# A nanobody against the helix and loop of LsrG

A glutamine stands at the centre of this site, its polar side chain projecting from a helical stretch rich in phenylalanines. The target is LsrG, an autoinducer 2-degrading protein from Alphaproteobacteria, and the binder is a 126-residue nanobody. All structures here are computed, and every change in binding is a prediction rather than a measurement.

Target sequence: MFVVTVEVVLKEDVIEELRSAFLAMDKASAEEAGCIKYVSSADVHDPRIIRIYEEWESMDALTLHFKTPHMTEFQKVFASVEASSMQAKVYEISRELPFPN

Starting nanobody: QVQLVESGGGLVQAGDSLRLSCAASGRKGIFFSMGWFRQALGKEREFVAVINSVIGTKYYTDSVKGRFTISRDNAKNTVYLQMNSLKPEDTAVYYCARHDLLVTSPTWYEEEADYWGQGTQVTVSS

Structure prediction before any mutation:
Amino acid sequence: MFVVTVEVVLKEDVIEELRSAFLAMDKASAEEAGCIKYVSSADVHDPRIIRIYEEWESMDALTLHFKTPHMTEFQKVFASVEASSMQAKVYEISRELPFPN
Amino acid sequence: QVQLVESGGGLVQAGDSLRLSCAASGRKGIFFSMGWFRQALGKEREFVAVINSVIGTKYYTDSVKGRFTISRDNAKNTVYLQMNSLKPEDTAVYYCARHDLLVTSPTWYEEEADYWGQGTQVTVSS
Repeated sequence: MFVVTVEVVLKEDVIEELRSAFLAMDKASAEEAGCIKYVSSADVHDPRIIRIYEEWESMDALTLHFKTPHMTEFQKVFASVEASSMQAKVYEISRELPFPN
Repeated sequence: QVQLVESGGGLVQAGDSLRLSCAASGRKGIFFSMGWFRQALGKEREFVAVINSVIGTKYYTDSVKGRFTISRDNAKNTVYLQMNSLKPEDTAVYYCARHDLLVTSPTWYEEEADYWGQGTQVTVSS
């Protein structure tokens, strides 16, 4: 299992203009084979900060995700959107541990 | 409007190293790919290396794998090509290019590039 974390800090608070694009992307991505979870969230303190949390069964599934039509359409929406920073990380999960009592 | 400025070209001997830089200025989107093409005298421009924004996926043409390394400095909006173990066949004008989408295959076609730098000459003598 693989976890992907994405953090985008937008230069301007334009989340209302982008909301439908995030909703469409999250829905389409969640329907992909090998996608376990795909959720976009706004930071509760700063609406310019957007985080995407993803869980994938395999790196092959994640690779196919970047080739989907909905990924291409999402990228086009953001062609004119400026960000102060963007970071993405992929973690391979060795095991899930029990939540402490 | 993105502008690309290359630097770091020059004349070197076989086996030497060079580092090319490409500084990007102007409006910057979140999703893009940047990299290098090269054109030797009398030949078609060919793909060398590309790096994606966001995930940092890298692709290289076969003839440079293991010798060239592409990297990116987000803070400086600059992409680098570290060229080690240079050969006379690496002699070419090297062009920086940028595409406003991520590259999803190991080959980058020049028709996909939206912006080009002016080029910098690399000459490798035997």

Numbering runs sequentially along each chain, without an antibody scheme. The glutamine is the target's Q75, in the helical region from F66 to F78. A loop from A79 to A83 follows, then a strand carrying M86. Initially, the nanobody's CDR3 lies against the helix, CDR1 reaches from helix to loop and strand, and CDR2 touches F66 and M86.

Substitutions are always in the binder. Each step is made on, and compared with, the current lead, which at first is the starting nanobody.

## Around the edge of the site

R27L seems, by prediction, to leave affinity intact. In CDR1, R27 rests against the target's S80, whereas leucine only grazes E82. A backbone hydrogen bond also appears between the binder's G29 and the target's V81, perhaps offsetting the lost packing. The lead keeps its arginine.

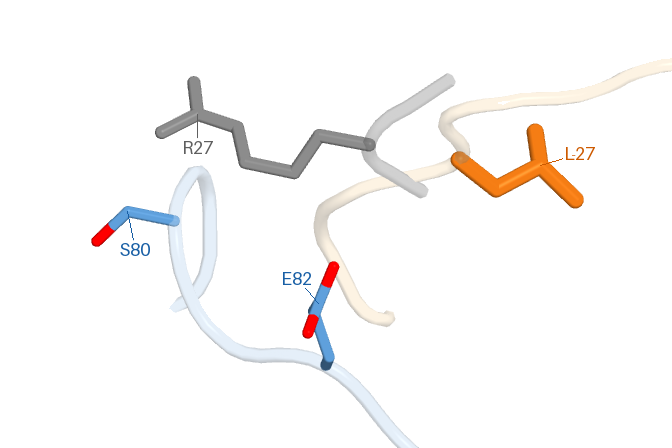
R27L near the target's S80 and E82, with the old side chain gray, the new one orange and target residues blue. These views use one predicted model apiece and draw its polar contacts as dashes; the description keeps to bonds found in a majority of the models.

L102Y makes the binder bind worse in the model, and is dropped. Both residues at this CDR3 position pack against the target's F66 and Q75 and make a backbone hydrogen bond to Q75. The contacts therefore do not explain the loss, though tyrosine's hydroxyl may sit poorly in partly nonpolar surroundings.

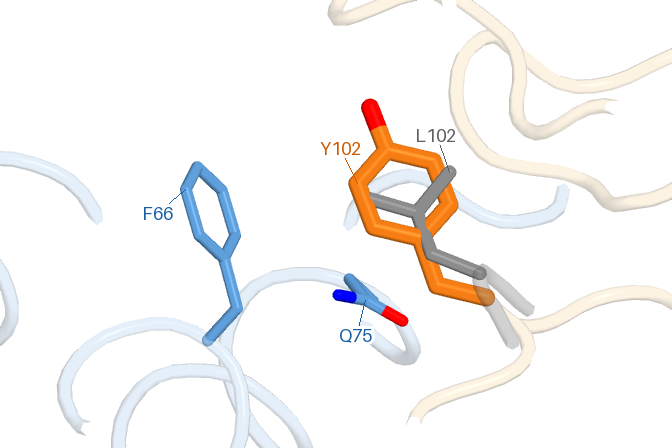
L102Y with the target's F66 and Q75.

With V54I, the binder is predicted to bind about as strongly as the current lead. Valine and isoleucine in CDR2 both lie against the target's M86. The extra carbon finds no new partner, and valine stays.

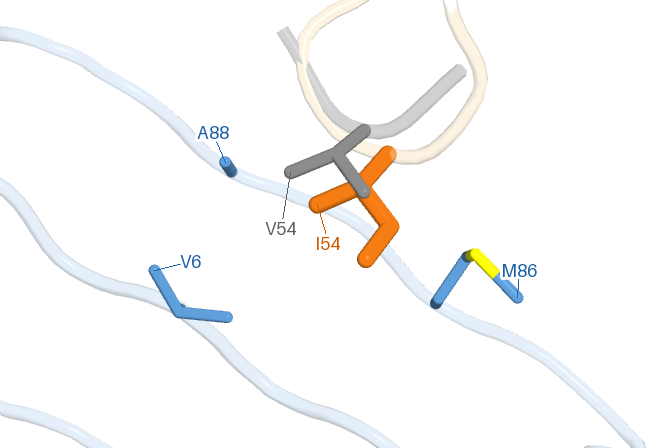
V54I beside the target's V6, M86 and A88.

The predicted verdict on V54I with T104P is that binding worsens. Position 54 still meets the target's M86, and proline at 104, like threonine, meets K67. Since V54I alone is neutral, proline is the likely cause, possibly because it constrains the CDR3 backbone or removes threonine's hydroxyl. Neither is kept.

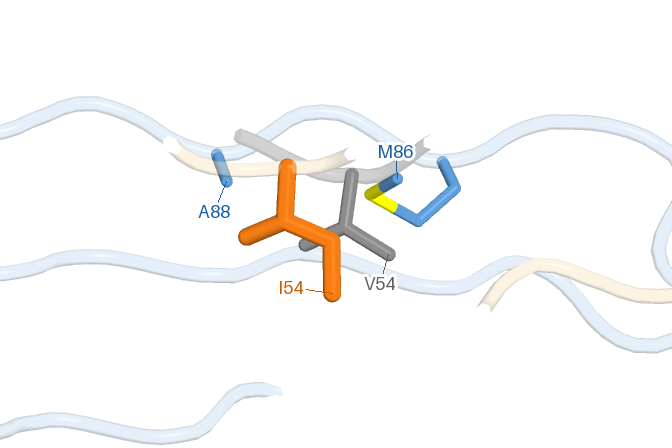
V54I, from the pair with T104P, near the target's M86 and A88.

## CDR3 on the helix, CDR1 alongside

G29Y with L101N seems to diminish predicted affinity sharply. In the lead, G29 brushes the target's F78, A79 and V81, while L101 packs against Q75. The variant cannot be placed reliably and is discarded. A ring may not fit where glycine sits, and asparagine offers less nonpolar surface than leucine, but the two effects cannot be separated.

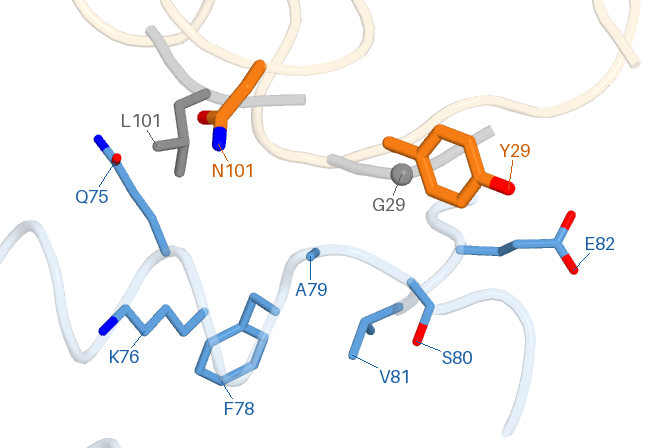
G29Y and L101N with the target's Q75, K76 and the stretch from F78 to E82.

L102R is expected to make the nanobody bind far worse. Leucine's contacts with the target's F66 and Q75 give way to an uncertain arrangement with no dependable contacts. This single substitution suggests that a positive charge is poorly tolerated against that part of the helix. The lead is unchanged.

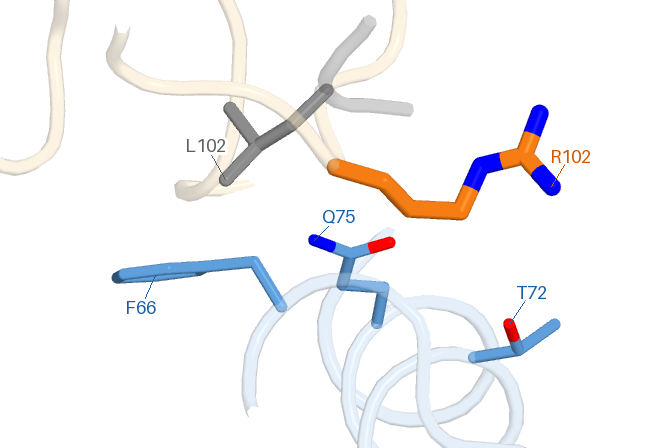
L102R among the target's F66, T72 and Q75.

Carrying L102W, the binder is computed to bind more strongly than the current lead. Tryptophan preserves the packing against the target's F66 and Q75 and the backbone hydrogen bond, and also reaches M71. Its broad, mostly nonpolar ring plausibly covers surface that leucine and tyrosine miss. Elsewhere, the binder's L101 gains contact with K76, and its R27 forms a salt bridge with E82. This variant becomes the lead.

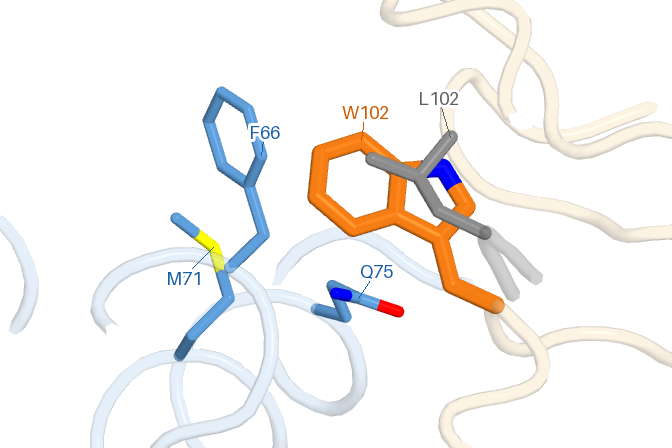
L102W with the target's F66, M71 and Q75.

For K28R with I30H, the computed verdict is much weaker binding. In the lead's CDR1, K28 only skims the target's V81 and E82, while I30 lies against A83 and M86. No trustworthy pose emerges for the pair, which is set aside. A polar histidine on that nonpolar patch is a reasonable suspect, although arginine may contribute.

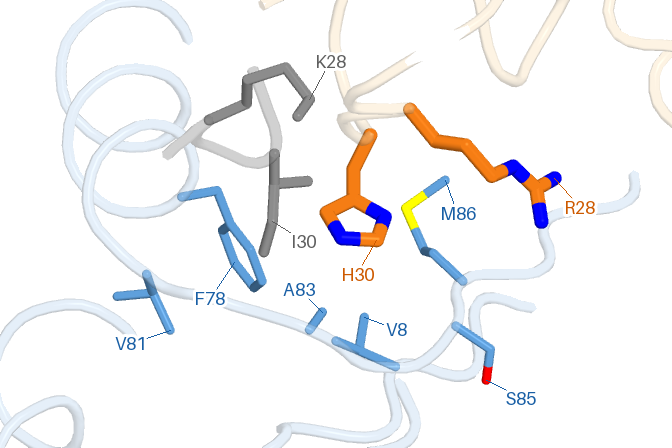
K28R and I30H near the target's V8, F78, V81, A83, S85 and M86.

I55M with W102F appears to lower the modelled affinity. Methionine in CDR2 keeps isoleucine's contact with the target's F66 and adds V90. Phenylalanine holds F66, Q75 and the backbone hydrogen bond, but loses M71. That fits the idea that tryptophan's reach matters, though the methionine is not tested alone. I55 and W102 remain.

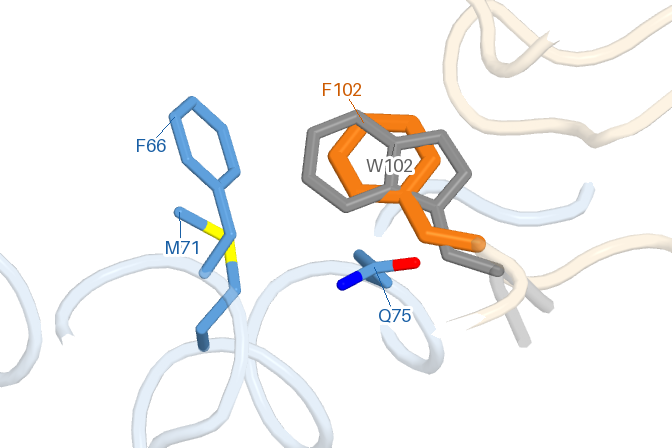
W102F, from the pair with I55M, beside the target's F66, M71 and Q75.

## CDR1 at the loop and strand

Together, I30V and L101E make the binder bind far worse in the prediction. Position 30 moves from the target's A83 and M86 to pack against F78, with backbone hydrogen bonds to F78 and V81. Glutamate gives up leucine's packing against Q75 and K76, making only glancing contact with them and T72. The nearby lysine evidently does not rescue the pair, which is not kept.

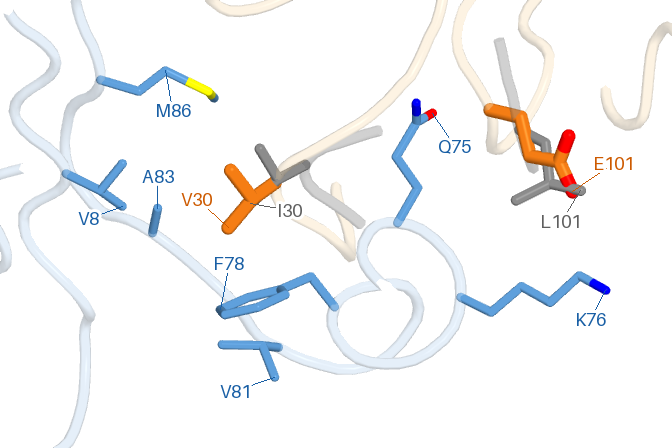
I30V and L101E with the target's V8, Q75, K76, F78, V81, A83 and M86.

With R27F and I30V, the nanobody is predicted to bind more strongly than the current lead. Arginine's salt bridge to the target's E82 and hydrogen bond to the S80 backbone disappear, and phenylalanine finds no stable partner. V30 keeps M86 but not A83, while the binder's K28 now leans on E82. These contacts do not readily explain the gain, and neither substitution can claim it alone. Both enter the lead. Valine's presence here points to L101E as the likelier problem in the previous step.

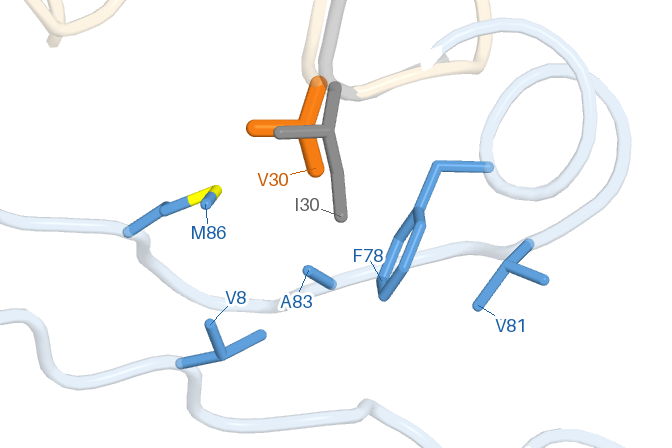
I30V, from the pair with R27F, near the target's V8, F78, V81, A83 and M86.

The modelled verdict on K28I with V54I is improved binding. Lysine's packing against the target's E82 is replaced by a backbone hydrogen bond from position 28, while position 54 stays on M86. The pose shifts, so that the binder's F27 settles against A79, S80 and V81, and its V30 and F31 leave M86. V54I was neutral earlier, making K28I the likelier driver, perhaps by reseating CDR1, but it is not isolated. Both are carried forward.

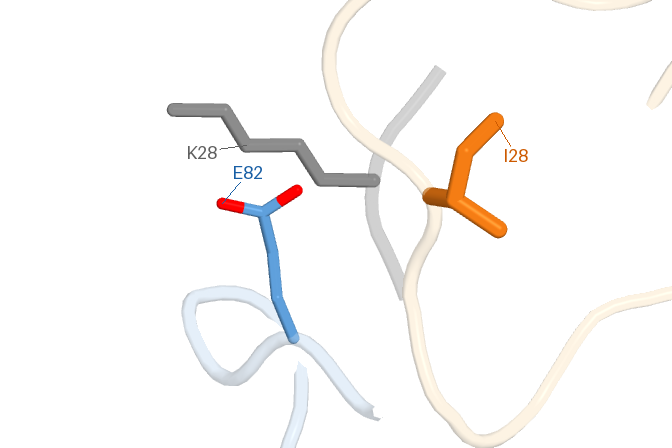
K28I, from the pair with V54I, beside the target's E82.

## Across CDR1 and CDR3

V30L with F31Q seems to cut predicted affinity severely. In the lead, V30 sits against the target's F78 and V81, and F31 against F74, Q75 and F78. The variant has no credible placement and is dropped. Glutamine would remove an aromatic ring from an aromatic patch, and leucine could crowd the loop; either might be responsible.

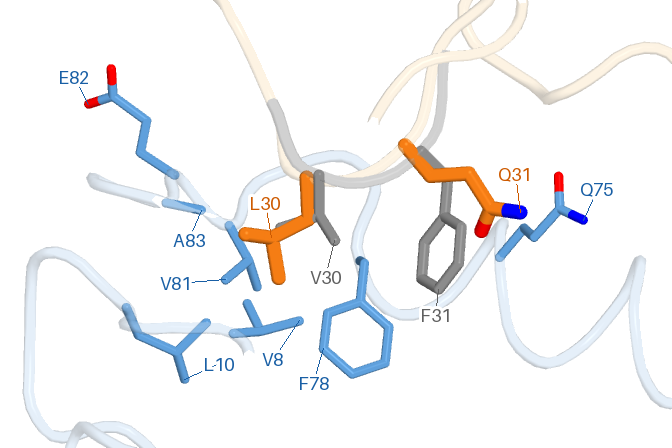
V30L and F31Q laid onto the earlier design's pose, with the target's V8, L10, Q75, F78, V81, E82 and A83.

G29Y with T104L is expected to make the binder bind much worse. G29 lies lightly along the target's V81, E82, A83 and M86, and T104 rests on K67. The variant's position is too uncertain to read contacts from. G29Y has now appeared in two heavy predicted losses, hinting at little room there, though each time with another substitution. The lead stands.

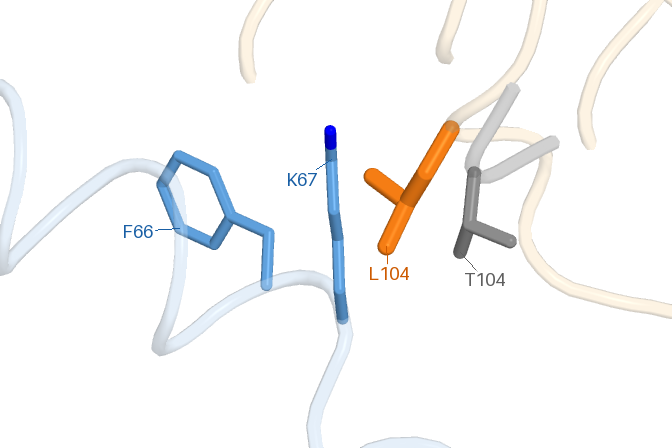
T104L, from the pair with G29Y, laid onto the earlier design's pose near the target's F66 and K67.

Bearing G29P and L101Q, the binder is computed to bind far more weakly than the current lead. The model no longer settles on a pose, leaving no clear counterpart to G29's light touch on the target's loop or L101's packing against Q75 and K76. Proline could deny CDR1 a shape that glycine allows, and glutamine is another polar replacement for leucine. The blame cannot be divided, and neither is adopted.

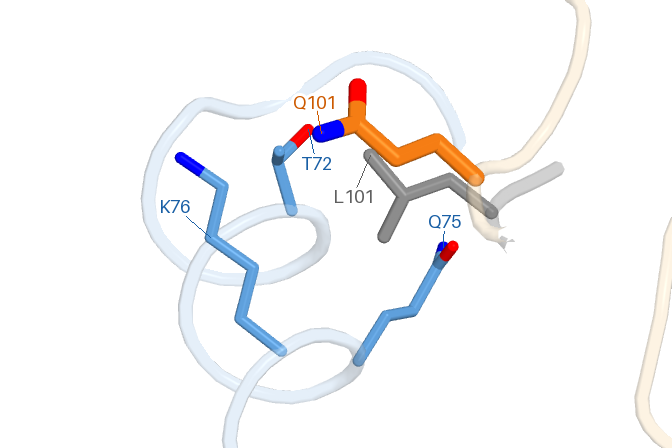
L101Q, from the pair with G29P, laid onto the earlier design's pose with the target's T72, Q75 and K76.

For T107V, the predicted verdict is steady binding. Neither threonine nor the similarly shaped valine makes lasting contact with the target from this part of CDR3, which probably explains the indifference. Threonine is retained.

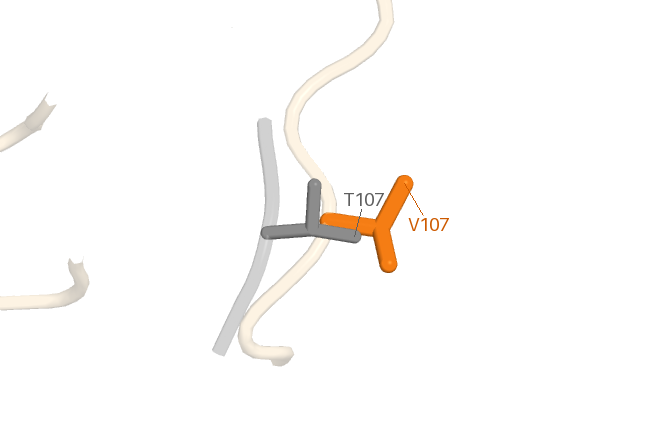
T107V, with no target residue close enough to be drawn.

F27H with F31P appears to reduce modelled affinity greatly. The lead's F27 covers the target's loop from A79 to E82, and its F31 meets F74, Q75 and F78. With both replaced, no convincing complex is found, and the pair is discarded. This second large loss involving F31 suggests that its ring matters, although histidine may share the blame.

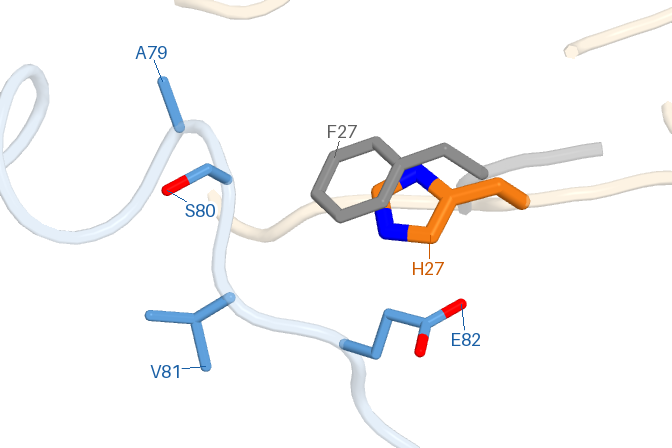
F27H, from the pair with F31P, beside the target's A79, S80, V81 and E82.

F27V makes the binder bind about the same in the model. Valine holds none of phenylalanine's contacts with the target's loop. The binder's I28 also loses its hydrogen bond to E82, and V30 leaves F78 and V81, but V30 and F31 regain M86. CDR1 apparently has two comparable ways to sit, so the ring at 27 looks dispensable. The lead keeps F27.

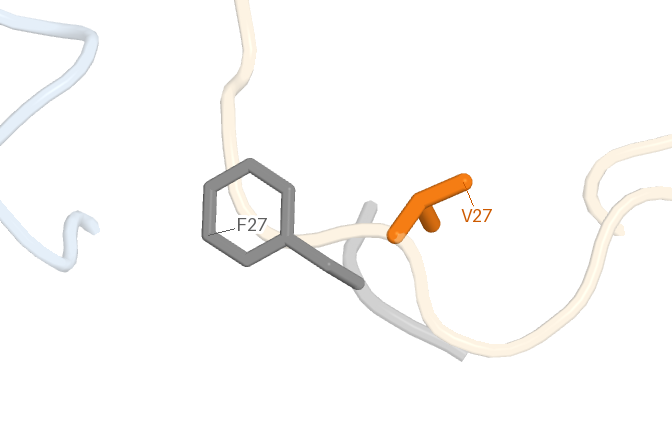
F27V, with the old binder laid onto the new pose and no target residue close enough to be drawn.

## The whole interface

The best design carries R27F, K28I, I30V, V54I and L102W. It is predicted to bind far better than the start, with moderate confidence in the modelled interface.

Final nanobody: QVQLVESGGGLVQAGDSLRLSCAASGFIGVFFSMGWFRQALGKEREFVAVINSIIGTKYYTDSVKGRFTISRDNAKNTVYLQMNSLKPEDTAVYYCARHDLWVTSPTWYEEEADYWGQGTQVTVSS

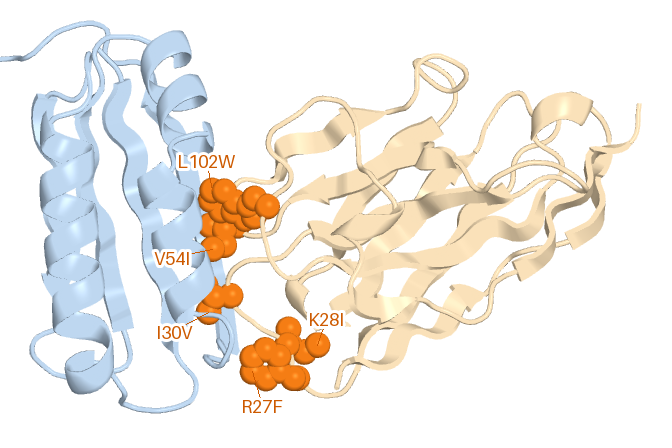
The final complex, with the target pale blue, the binder pale orange and side chains that differ from the start as orange spheres.

The predictions favor nonpolar side chains around the target's Q75. The clearest preference is tryptophan at binder position 102, spanning the target's F66, M71 and Q75 while its backbone hydrogen-bonds to Q75. Tyrosine and especially arginine fare worse there, as does a pair containing phenylalanine. On evidence from paired substitutions, the binder should also keep F31 against F74 and F78, L101 against Q75 and K76, and T104 against K67.

Along the target's loop, the favored CDR1 combines I28, a flexible G29 and a compact, nonpolar V30, and it does not need a salt bridge to E82. In CDR2, valine or isoleucine at 54 suits the target's M86, while I55 covers F66. Positions 27 and 107 allow some latitude. The predictions caution against a charge at 102 and, less directly, against polar residues at 30, 31 or 101, bulk at 29, and proline at 29, 31 or 104.